# Redesigning a minibinder for a hydrogenase maturation protease

The target is the hydrogenase maturation protease of *Ectothiorhodospira mobilis*.

Target sequence: MEPLLKVIGIGSPQGEDRLGWEAARSLEGLDRVSVVCLDRPGPSLLHALEGETAVVLLDAMETDLPPGCVRLLRAADLITGGDGLSSHELGVAGTLALGRALGSLPGRLWLIGIQGRGQGGLSERERAAAFTAVRRQVQGLLQEQATGAPPGAKARDRHADPANGQ

Starting binder: MSKEEYEEEYKKWYREQFKIAKEKIENSKDFSKEEKKDLLKFLRVFAKYVLGDDIDFFEDPNKQ

Folding the sequences together gives this model.
């Protein structure tokens, strides 16, 4: 019943920056997943990460990949993945670097980036394919949380306490 | 609260976090020497982005 994974959609109302919010909303109702949407990286993102064991960030990206492509990244790799960061991308990566330094990041933290098309936005077909791919990635991470994570190292949640005297 | 007051509270929060982060990195037993160097370098860039040119609390006394 308790969530195993928190999904945070990062976005804004501007153009394709919505993709993070829309992808996050497409996951509402998925078992064992909680969903929140945030306007900007920064204090609210760090607060949303506090106390969590496993988090996935969803965000639009601007790379040389085909429109609608979805890429899963570990948080640790975001600082070194330098394709010329937009100010939004620097905001996310910098906030995560700050959280790492403060010791406040979840032990399991990923970003799923959604490649936009730019002017005109993704087609309906491209959007549907992208959100399906995001869902598959999130479901794969849920499986890892439920079965593969060492209980004592990263899974300090109730799922890691199979029996007690109570 | 004015727009300028919101901006100052936002920057004040970041200044405090960067100060704490720098101390934690420098005193950490869990980061390697290279990890400390890389993380401090990146946070200096991010601090300049967020705070502008007011980054003296990240300044290395022996820089340059």
């Amino acid at each position: 019943m308790e969530p195993l994974l928190k999904v945070i959609g990062i976005g804004s109302p501007q153009g394709e920056d919505r993709l993070g919010w829309e992808a996050a909303r497409s996951l509402e109702g998925l078992d064992r997943v909680s969903v929140v949407c945030l306007d900007r990286p920064g204090p609210s993102l760090l607060h949303a990460l506090e106390g969590e064991t496993a988090v996935v960030l969803l965000d639009a990206m601007e790379t040389d990949l085909p429109p609608g492509c979805v890429r899963l990244l570990r948080a640790a790799d975001l600082i070194t993945g330098g394709d010329g960061l937009s100010s939004h991308e620097l905001g996310v990566a910098g906030t995560l670097a700050l959280g790492r330094a403060l010791g406040s990041l979840p032990g399991r933290l990923w970003l799923i980036g959604i490649q936009g098309r730019g002017q005109g936005g993704l087609s309906e077909r491209e959007r549907a394919a992208a959100f399906t791919a995001v869902r598959r990635q999130v479901q794969g991470l849920l499986q890892e949380q439920a079965t593969g994570a060492p209980p004592g190292a990263k899974a300090r949640d109730r799922h890691a306490d199979p029996a007690n005297g109570q | 609260m004015s727009k300028e007051e919101y901006e100052e509270e936002y920057k004040k929060w970041y200044r405090e976090q960067f100060k704490i982060a720098k101390e934690k990195i420098e005193n950490s037993k869990d980061f390697s020497k290279e990890e400390k160097k890389d993380l401090l370098k990146f946070l200096r860039v991010f601090a300049k982005y967020v705070l502008g040119d007011d980054i003296d609390f990240f300044e290395d006394p022996n820089k340059q």

All structures and binding effects here, however plausible, are computed rather than measured.

## Glu35Ala and Phe42Tyr

The first design puts alanine in place of the binder's Glu35, which forms a salt bridge with target Arg100, and tyrosine in place of Phe42, which lies against target Ile79, Leu90, Ala93, Gly94 and Ala97.

Predicted recognition of the target is far poorer than for the starting binder, which remains the current lead. No reliable binding arrangement emerges. Losing the charge pair or burying a hydroxyl among nonpolar residues could be responsible.

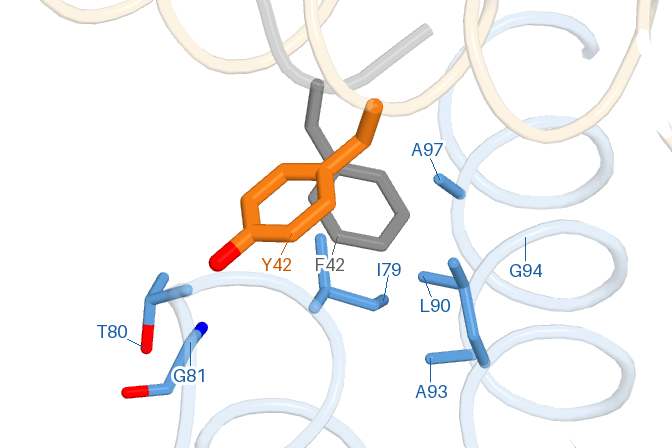
Tyrosine (orange) in place of Phe42 (gray), with target residues in blue, including Ile79, Leu90 and Ala97. Only one of the repeated predictions is pictured each time, with dashes for its possible hydrogen bonds; a bond that most other predictions lack is treated as absent in the text.

## Glu26Lys and Phe31Tyr

Lysine replaces Glu26, which has no stable target contact, and tyrosine replaces Phe31, a loop residue resting on target Arg100.

The pair is likely a wash and is not kept. Tyr31 adds hydrogen bonds to Arg100, including its backbone, but these may merely replace bonds to water.

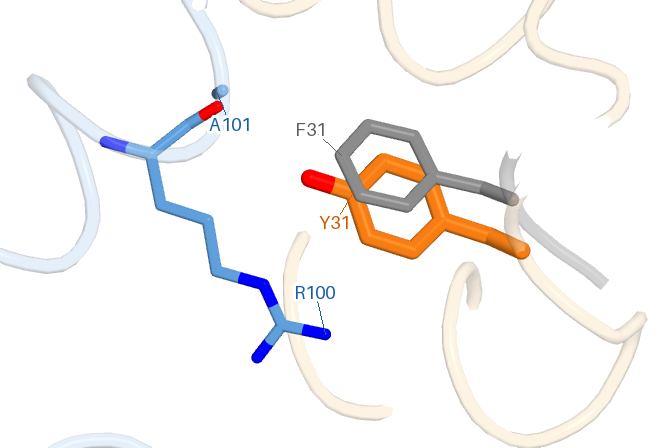
Tyrosine in place of Phe31, beside target Arg100 and Ala101.

## Leu39Trp and Phe42Ile

This design has tryptophan in place of Leu39, which touches target Ala97 and Ala101, and isoleucine in place of Phe42, which spans the target's Ile79 to Ala97 patch.

The result is predicted to bind far more loosely than the current lead, and cannot be placed confidently. Tryptophan may crowd the target helix, or branched isoleucine may fit the patch poorly.

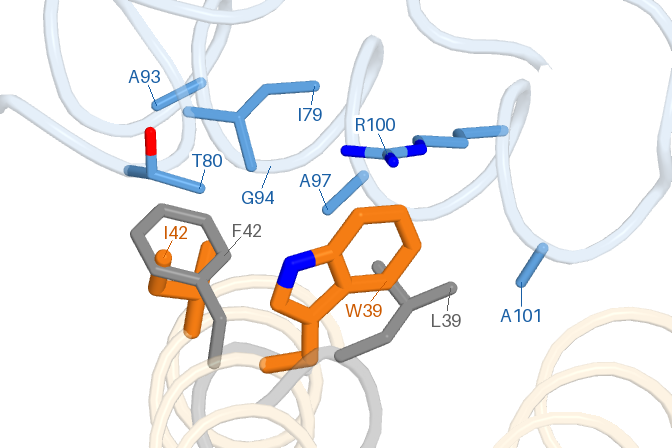
Isoleucine in place of Phe42 and tryptophan in place of Leu39, near target Ile79, Ala97 and Ala101.

## Phe42Gly and Phe46Leu

Glycine replaces Phe42 over that same patch, and leucine replaces Phe46, which covers target Gly94 and Thr95.

In the prediction, this binder badly underperforms the current lead and has no dependable position. Removing both rings probably strips away nonpolar surface, and glycine may also destabilize the binder's second helix.

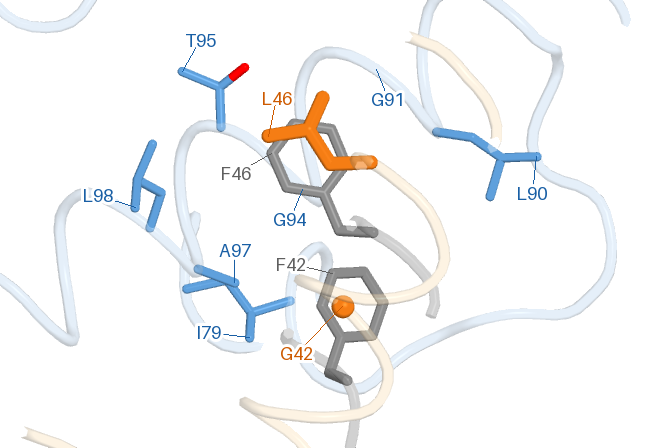
Leucine in place of Phe46 and glycine in place of Phe42, near target Leu90, Gly94 and Thr95.

## Tyr6Phe and Glu26Lys

Next come phenylalanine in place of Tyr6 and lysine in place of Glu26. Both sit in the binder's first helix without steadily touching the target.

Modelled recognition improves, making this the current lead. Neither new residue engages the target, so contacts do not explain the gain.

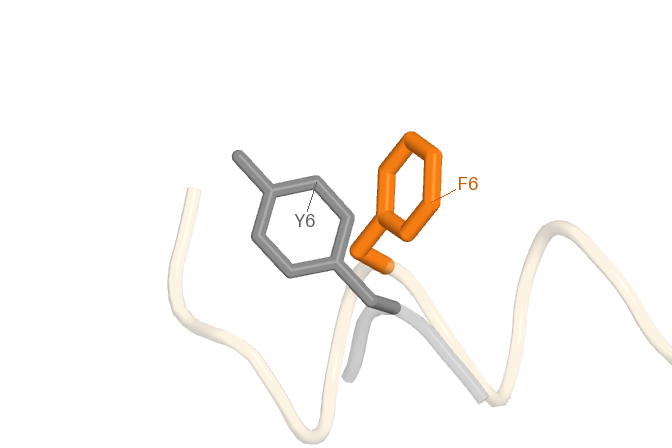
Phenylalanine in place of Tyr6, with no target residue near enough to draw.

## Tyr14Phe and Ile25Val

Phenylalanine replaces Tyr14, which meets target Pro43 and Leu98, and valine replaces Ile25, which meets target Ala101.

The pair is likely an improvement and is carried forward. Phe14 keeps its partners and adds target Gly42, while Val25 still reaches Ala101. Binder Leu39 also picks up Ala101 relative to the previous lead, and Phe42 loses target Ile79. The smaller side chains may let the helices settle differently, though neither substitution can be credited alone.

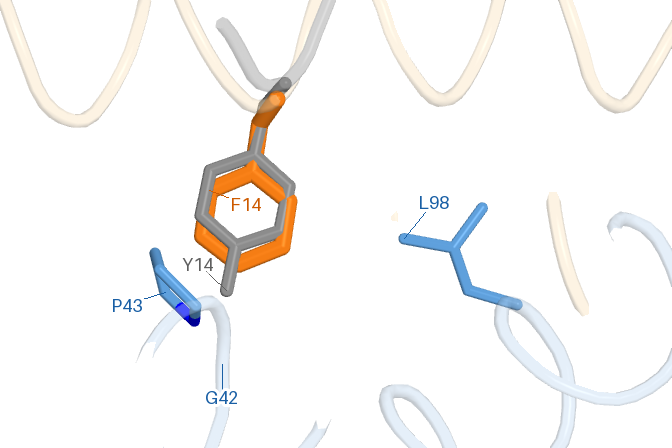
Phenylalanine in place of Tyr14, with target Gly42, Pro43 and Leu98.

## Gln17Met and Ala21Tyr

Here methionine stands in place of Gln17, which touches target Leu98, and tyrosine in place of Ala21, which touches target Leu102.

The resulting binder is expected to be far looser than the current lead, with no trustworthy complex. A large ring may not fit where alanine sat, although methionine could contribute.

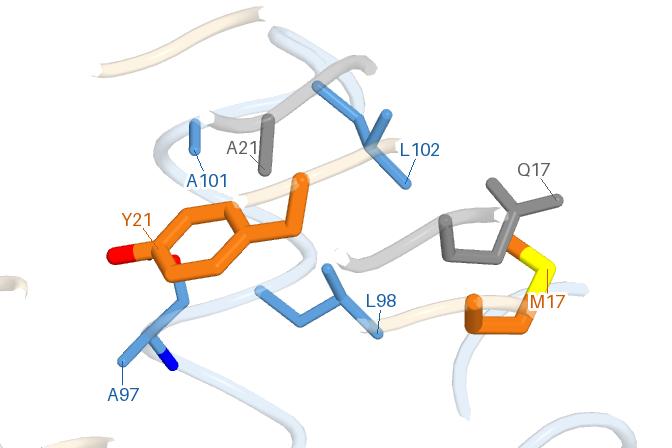
Tyrosine in place of Ala21 and methionine in place of Gln17, near target Leu98, Ala101 and Leu102.

## Phe18Trp and Glu35Met

Tryptophan replaces Phe18, a neighbor of target Leu98, and methionine replaces Glu35, the charged partner of target Arg100.

The design is computed to fall far short of the current lead, and its placement is uncertain. Both designs that remove the salt bridge fare badly, suggesting it matters, but each also enlarges an aromatic side chain.

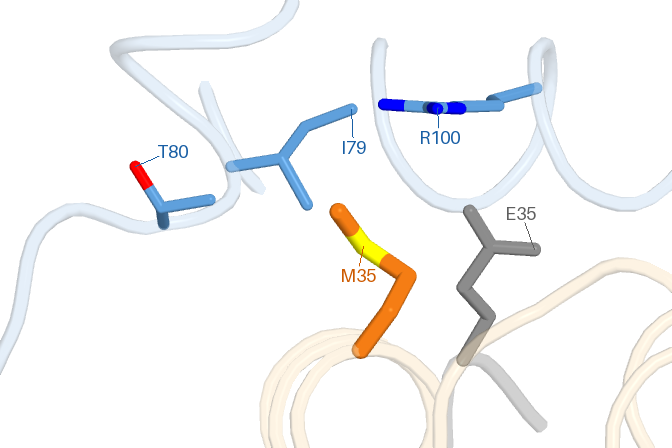
Methionine in place of Glu35, with target Ile79, Thr80 and Arg100.

## Phe14Tyr and Phe46Tyr

Tyrosine returns in place of Phe14, which contacts target Gly42, Pro43 and Leu98. Another replaces Phe46, which lies over target Gly91, Gly94 and Thr95.

Predicted recognition improves, and this becomes the current lead. Tyr14 gives up Gly42, while Tyr46 stays on Gly94 and Thr95 and hydrogen-bonds to the threonine. Pairing the new hydroxyl with a polar partner plausibly helps, though that substitution is not tested alone.

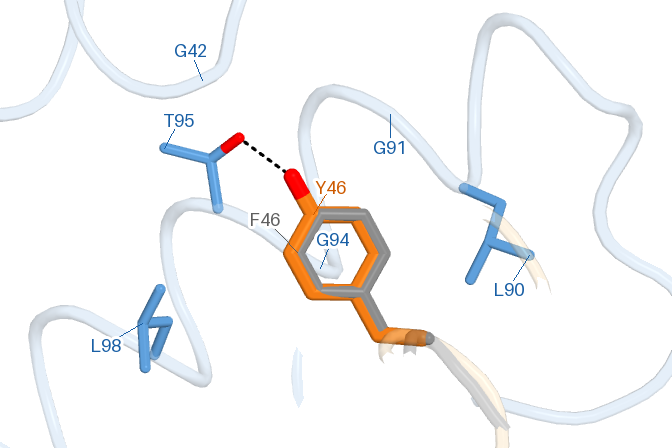
Tyrosine in place of Phe46, near target Gly91, Gly94 and Thr95.

## Trp13Tyr and Leu39Ile

This design has tyrosine in place of Trp13, which covers target Pro43 and Leu46, and isoleucine in place of Leu39, which rests on target Ala97 and Ala101.

The pair is likely a major setback. Tyr13 makes no lasting contact, Ile39 only grazes target Arg100 and Ala101, and binder Tyr49 loses its hydrogen bond to the backbone of target Ser87. Poorer packing on both binder helices may explain the drop.

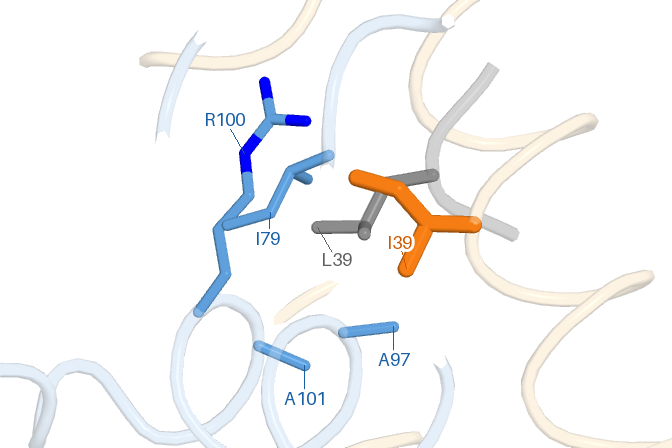
Isoleucine in place of Leu39, near target Ala97, Arg100 and Ala101.

## Trp13Phe and Leu43Ile

Phenylalanine replaces Trp13 over target Pro43 and Leu46, and isoleucine replaces Leu43 against target Ala97 and Leu98.

This binder is predicted to hold far more loosely than the current lead. Phe13 retains only Pro43, and Ile43 only Ala97. Both smaller rings tried at position 13 miss Leu46, suggesting that tryptophan's reach matters.

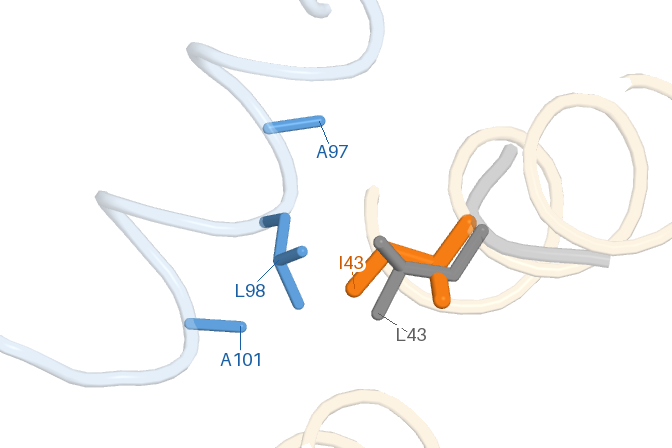
Isoleucine in place of Leu43, with target Ala97, Leu98 and Ala101.

## Tyr10Glu and Phe31Tyr

Glutamate goes in place of Tyr10, which touches target Pro43, and tyrosine in place of Phe31, beside target Arg100.

The modelled binder performs like the current lead and is set aside. Glu10 still touches Pro43, and Tyr31 hydrogen-bonds to the Arg100 backbone, again without evident benefit.

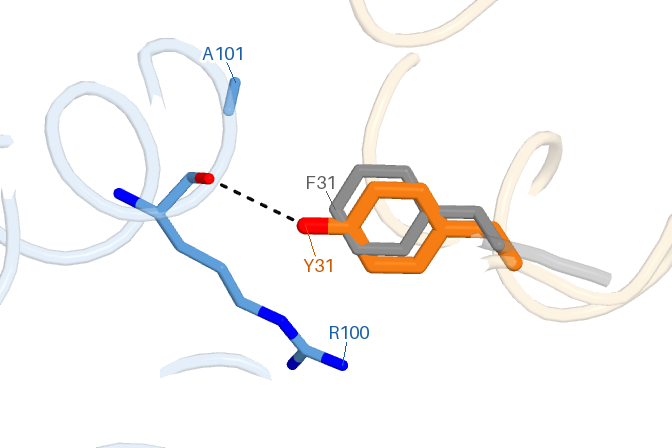
Tyrosine in place of Phe31, with target Arg100 and Ala101.

## Phe42Leu and Leu43Val

Leucine replaces Phe42, now contacting target Ile79, Leu85, Leu90, Ala93 and Ala97. Valine replaces Leu43, next to target Ala97 and Leu98.

Predicted recognition roughly equals that of the current lead, which stays. Leu42 keeps Ile79, Ala93 and Ala97, and Val43 keeps Ala97. Binder Ala21 gains target Ala101, while Tyr49 loses its bond to target Ser87. Leucine may preserve enough of the nonpolar patch to suffice.

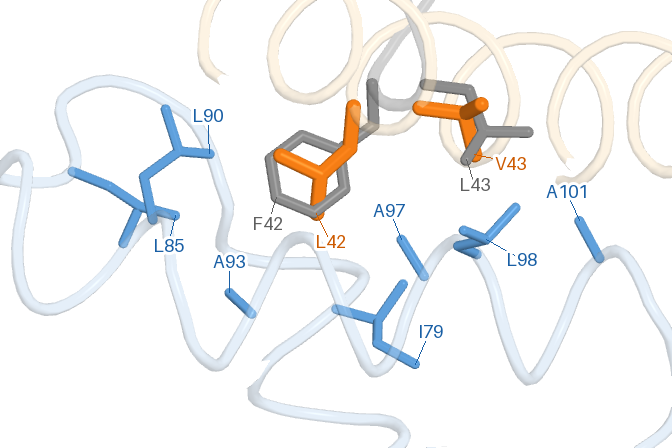
Leucine in place of Phe42 and valine in place of Leu43, near target Ile79, Ala93, Ala97 and Leu98.

## Phe18Gly and Val45Thr

The substitutions are glycine in place of Phe18, which leans on target Leu98, and threonine in place of Val45, which touches target Leu90.

They are likely a setback. Gly18 scarcely reaches Leu98, Thr45 has no consistent partner, and the binder shifts, perhaps for lack of nonpolar support. Its Phe6 meets target Arg40, and Tyr10 meets target Gly42 and hydrogen-bonds to Thr95. Binder Tyr10 and Tyr14 leave target Pro43, and Ile20 leaves target Leu102.

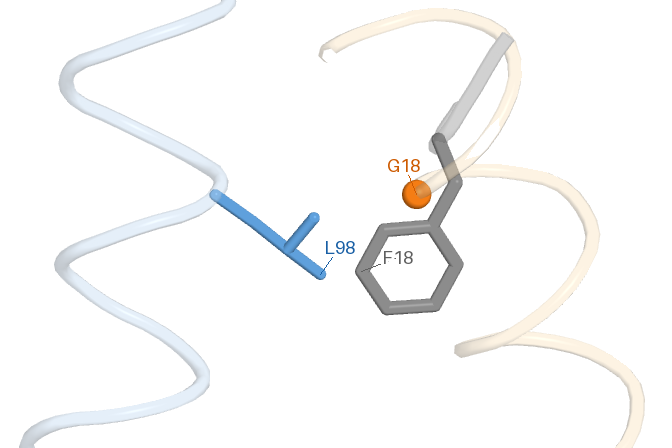
Glycine in place of Phe18, with target Leu98.

## Glu34Gln and Asp56Glu

Glutamine replaces Glu34 in the binder's second helix, and glutamate replaces Asp56 in a loop. Neither original residue contacts the target consistently.

The design is expected to bind about as tightly as the current lead and is not adopted. Both new residues also lack stable contacts, which fits the outcome.

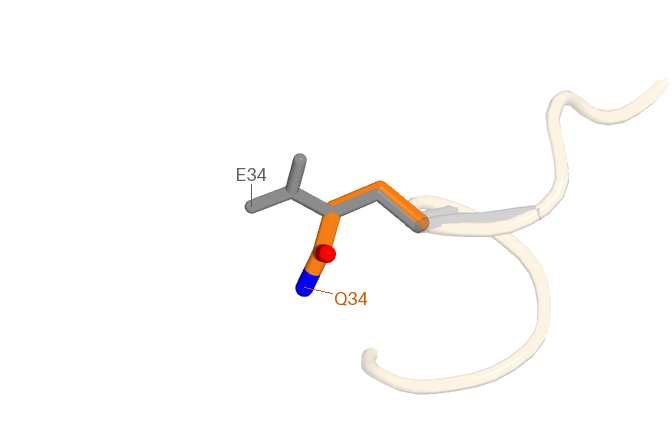
Glutamine in place of Glu34, with no target residue close enough to show.

## Ala21Glu and Phe42Leu

This design puts glutamate in place of Ala21, against target Leu102, and leucine in place of Phe42, on the patch around target Ala93.

It is predicted to greatly underperform the current lead, with no convincing bound arrangement. Because Leu42 is tolerated alongside Val43, suspicion falls on Glu21, which may force a larger, charged group into a snug nonpolar site.

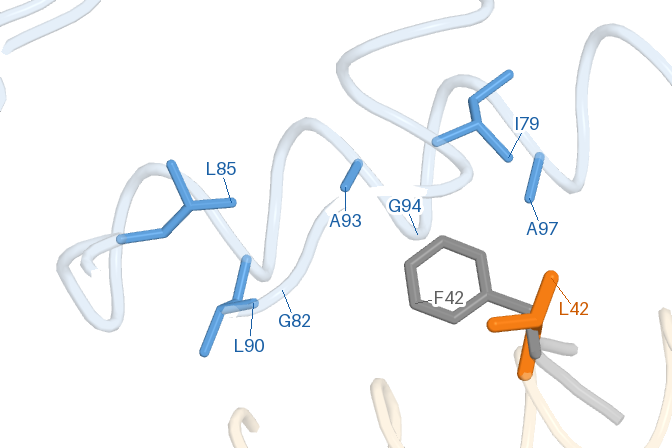
Leucine in place of Phe42, near target Ile79, Leu85, Leu90 and Ala93.

## Tyr10Glu and Leu39Ile

Glutamate replaces Tyr10, beside target Pro43, and isoleucine replaces Leu39, beside target Ala97 and Ala101.

Computed recognition about matches the current lead, which is retained. Glu10 keeps Pro43 and forms a salt bridge with target Arg40, while Ile39 rests on target Arg100. This points to Tyr13 as the larger problem in the earlier Ile39 design, although the new bridge could mask a cost here.

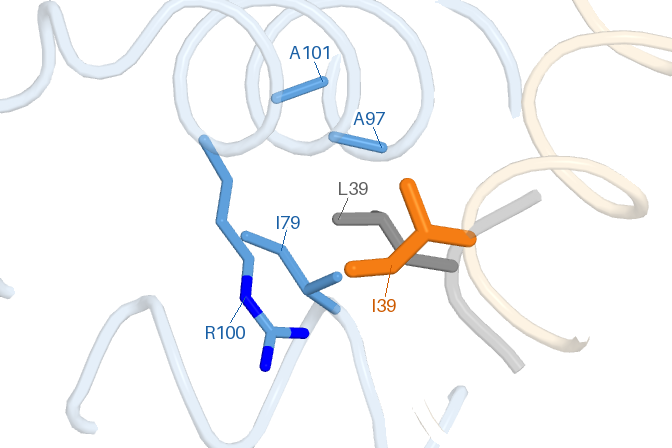
Isoleucine in place of Leu39, with target Ile79, Ala97, Arg100 and Ala101.

## What this target wants from a binder

The best design carries phenylalanine in place of Tyr6, valine in place of Ile25, lysine in place of Glu26 and tyrosine in place of Phe46. It has a confidently modelled interface and is predicted to bind far better than the start.

Final sequence: MSKEEFEEEYKKWYREQFKIAKEKVKNSKDFSKEEKKDLLKFLRVYAKYVLGDDIDFFEDPNKQ

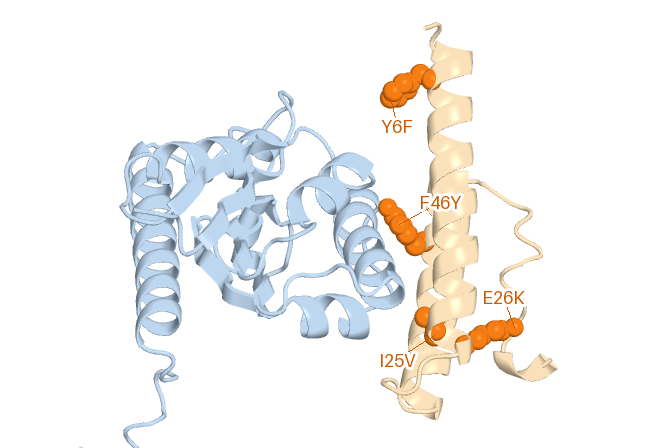
The final complex, with the target pale blue, the binder pale orange and side chains that differ from the start as orange spheres.

The predictions favor two helices presenting a mostly nonpolar face, though paired substitutions make individual preferences tentative. On the first, they favor a broad Trp13 over target Pro43 and Leu46, aromatic rings at 14 and 18 against target Leu98, and a small Ala21 beside target Leu102.

On the second, they favor acidic Glu35 opposite target Arg100, medium aliphatic residues at 39 and 43 near target Ala97, phenylalanine or leucine at 42 against target Ile79 and Ala93, and Tyr46 hydrogen-bonding to target Thr95.

They disfavor designs that shrink Trp13, put glycine at 18 or 42, add bulk or charge at 21, enlarge Leu39 or remove Glu35's charge. Extra polar contacts from binder positions 10 and 31 bring no clear predicted gain.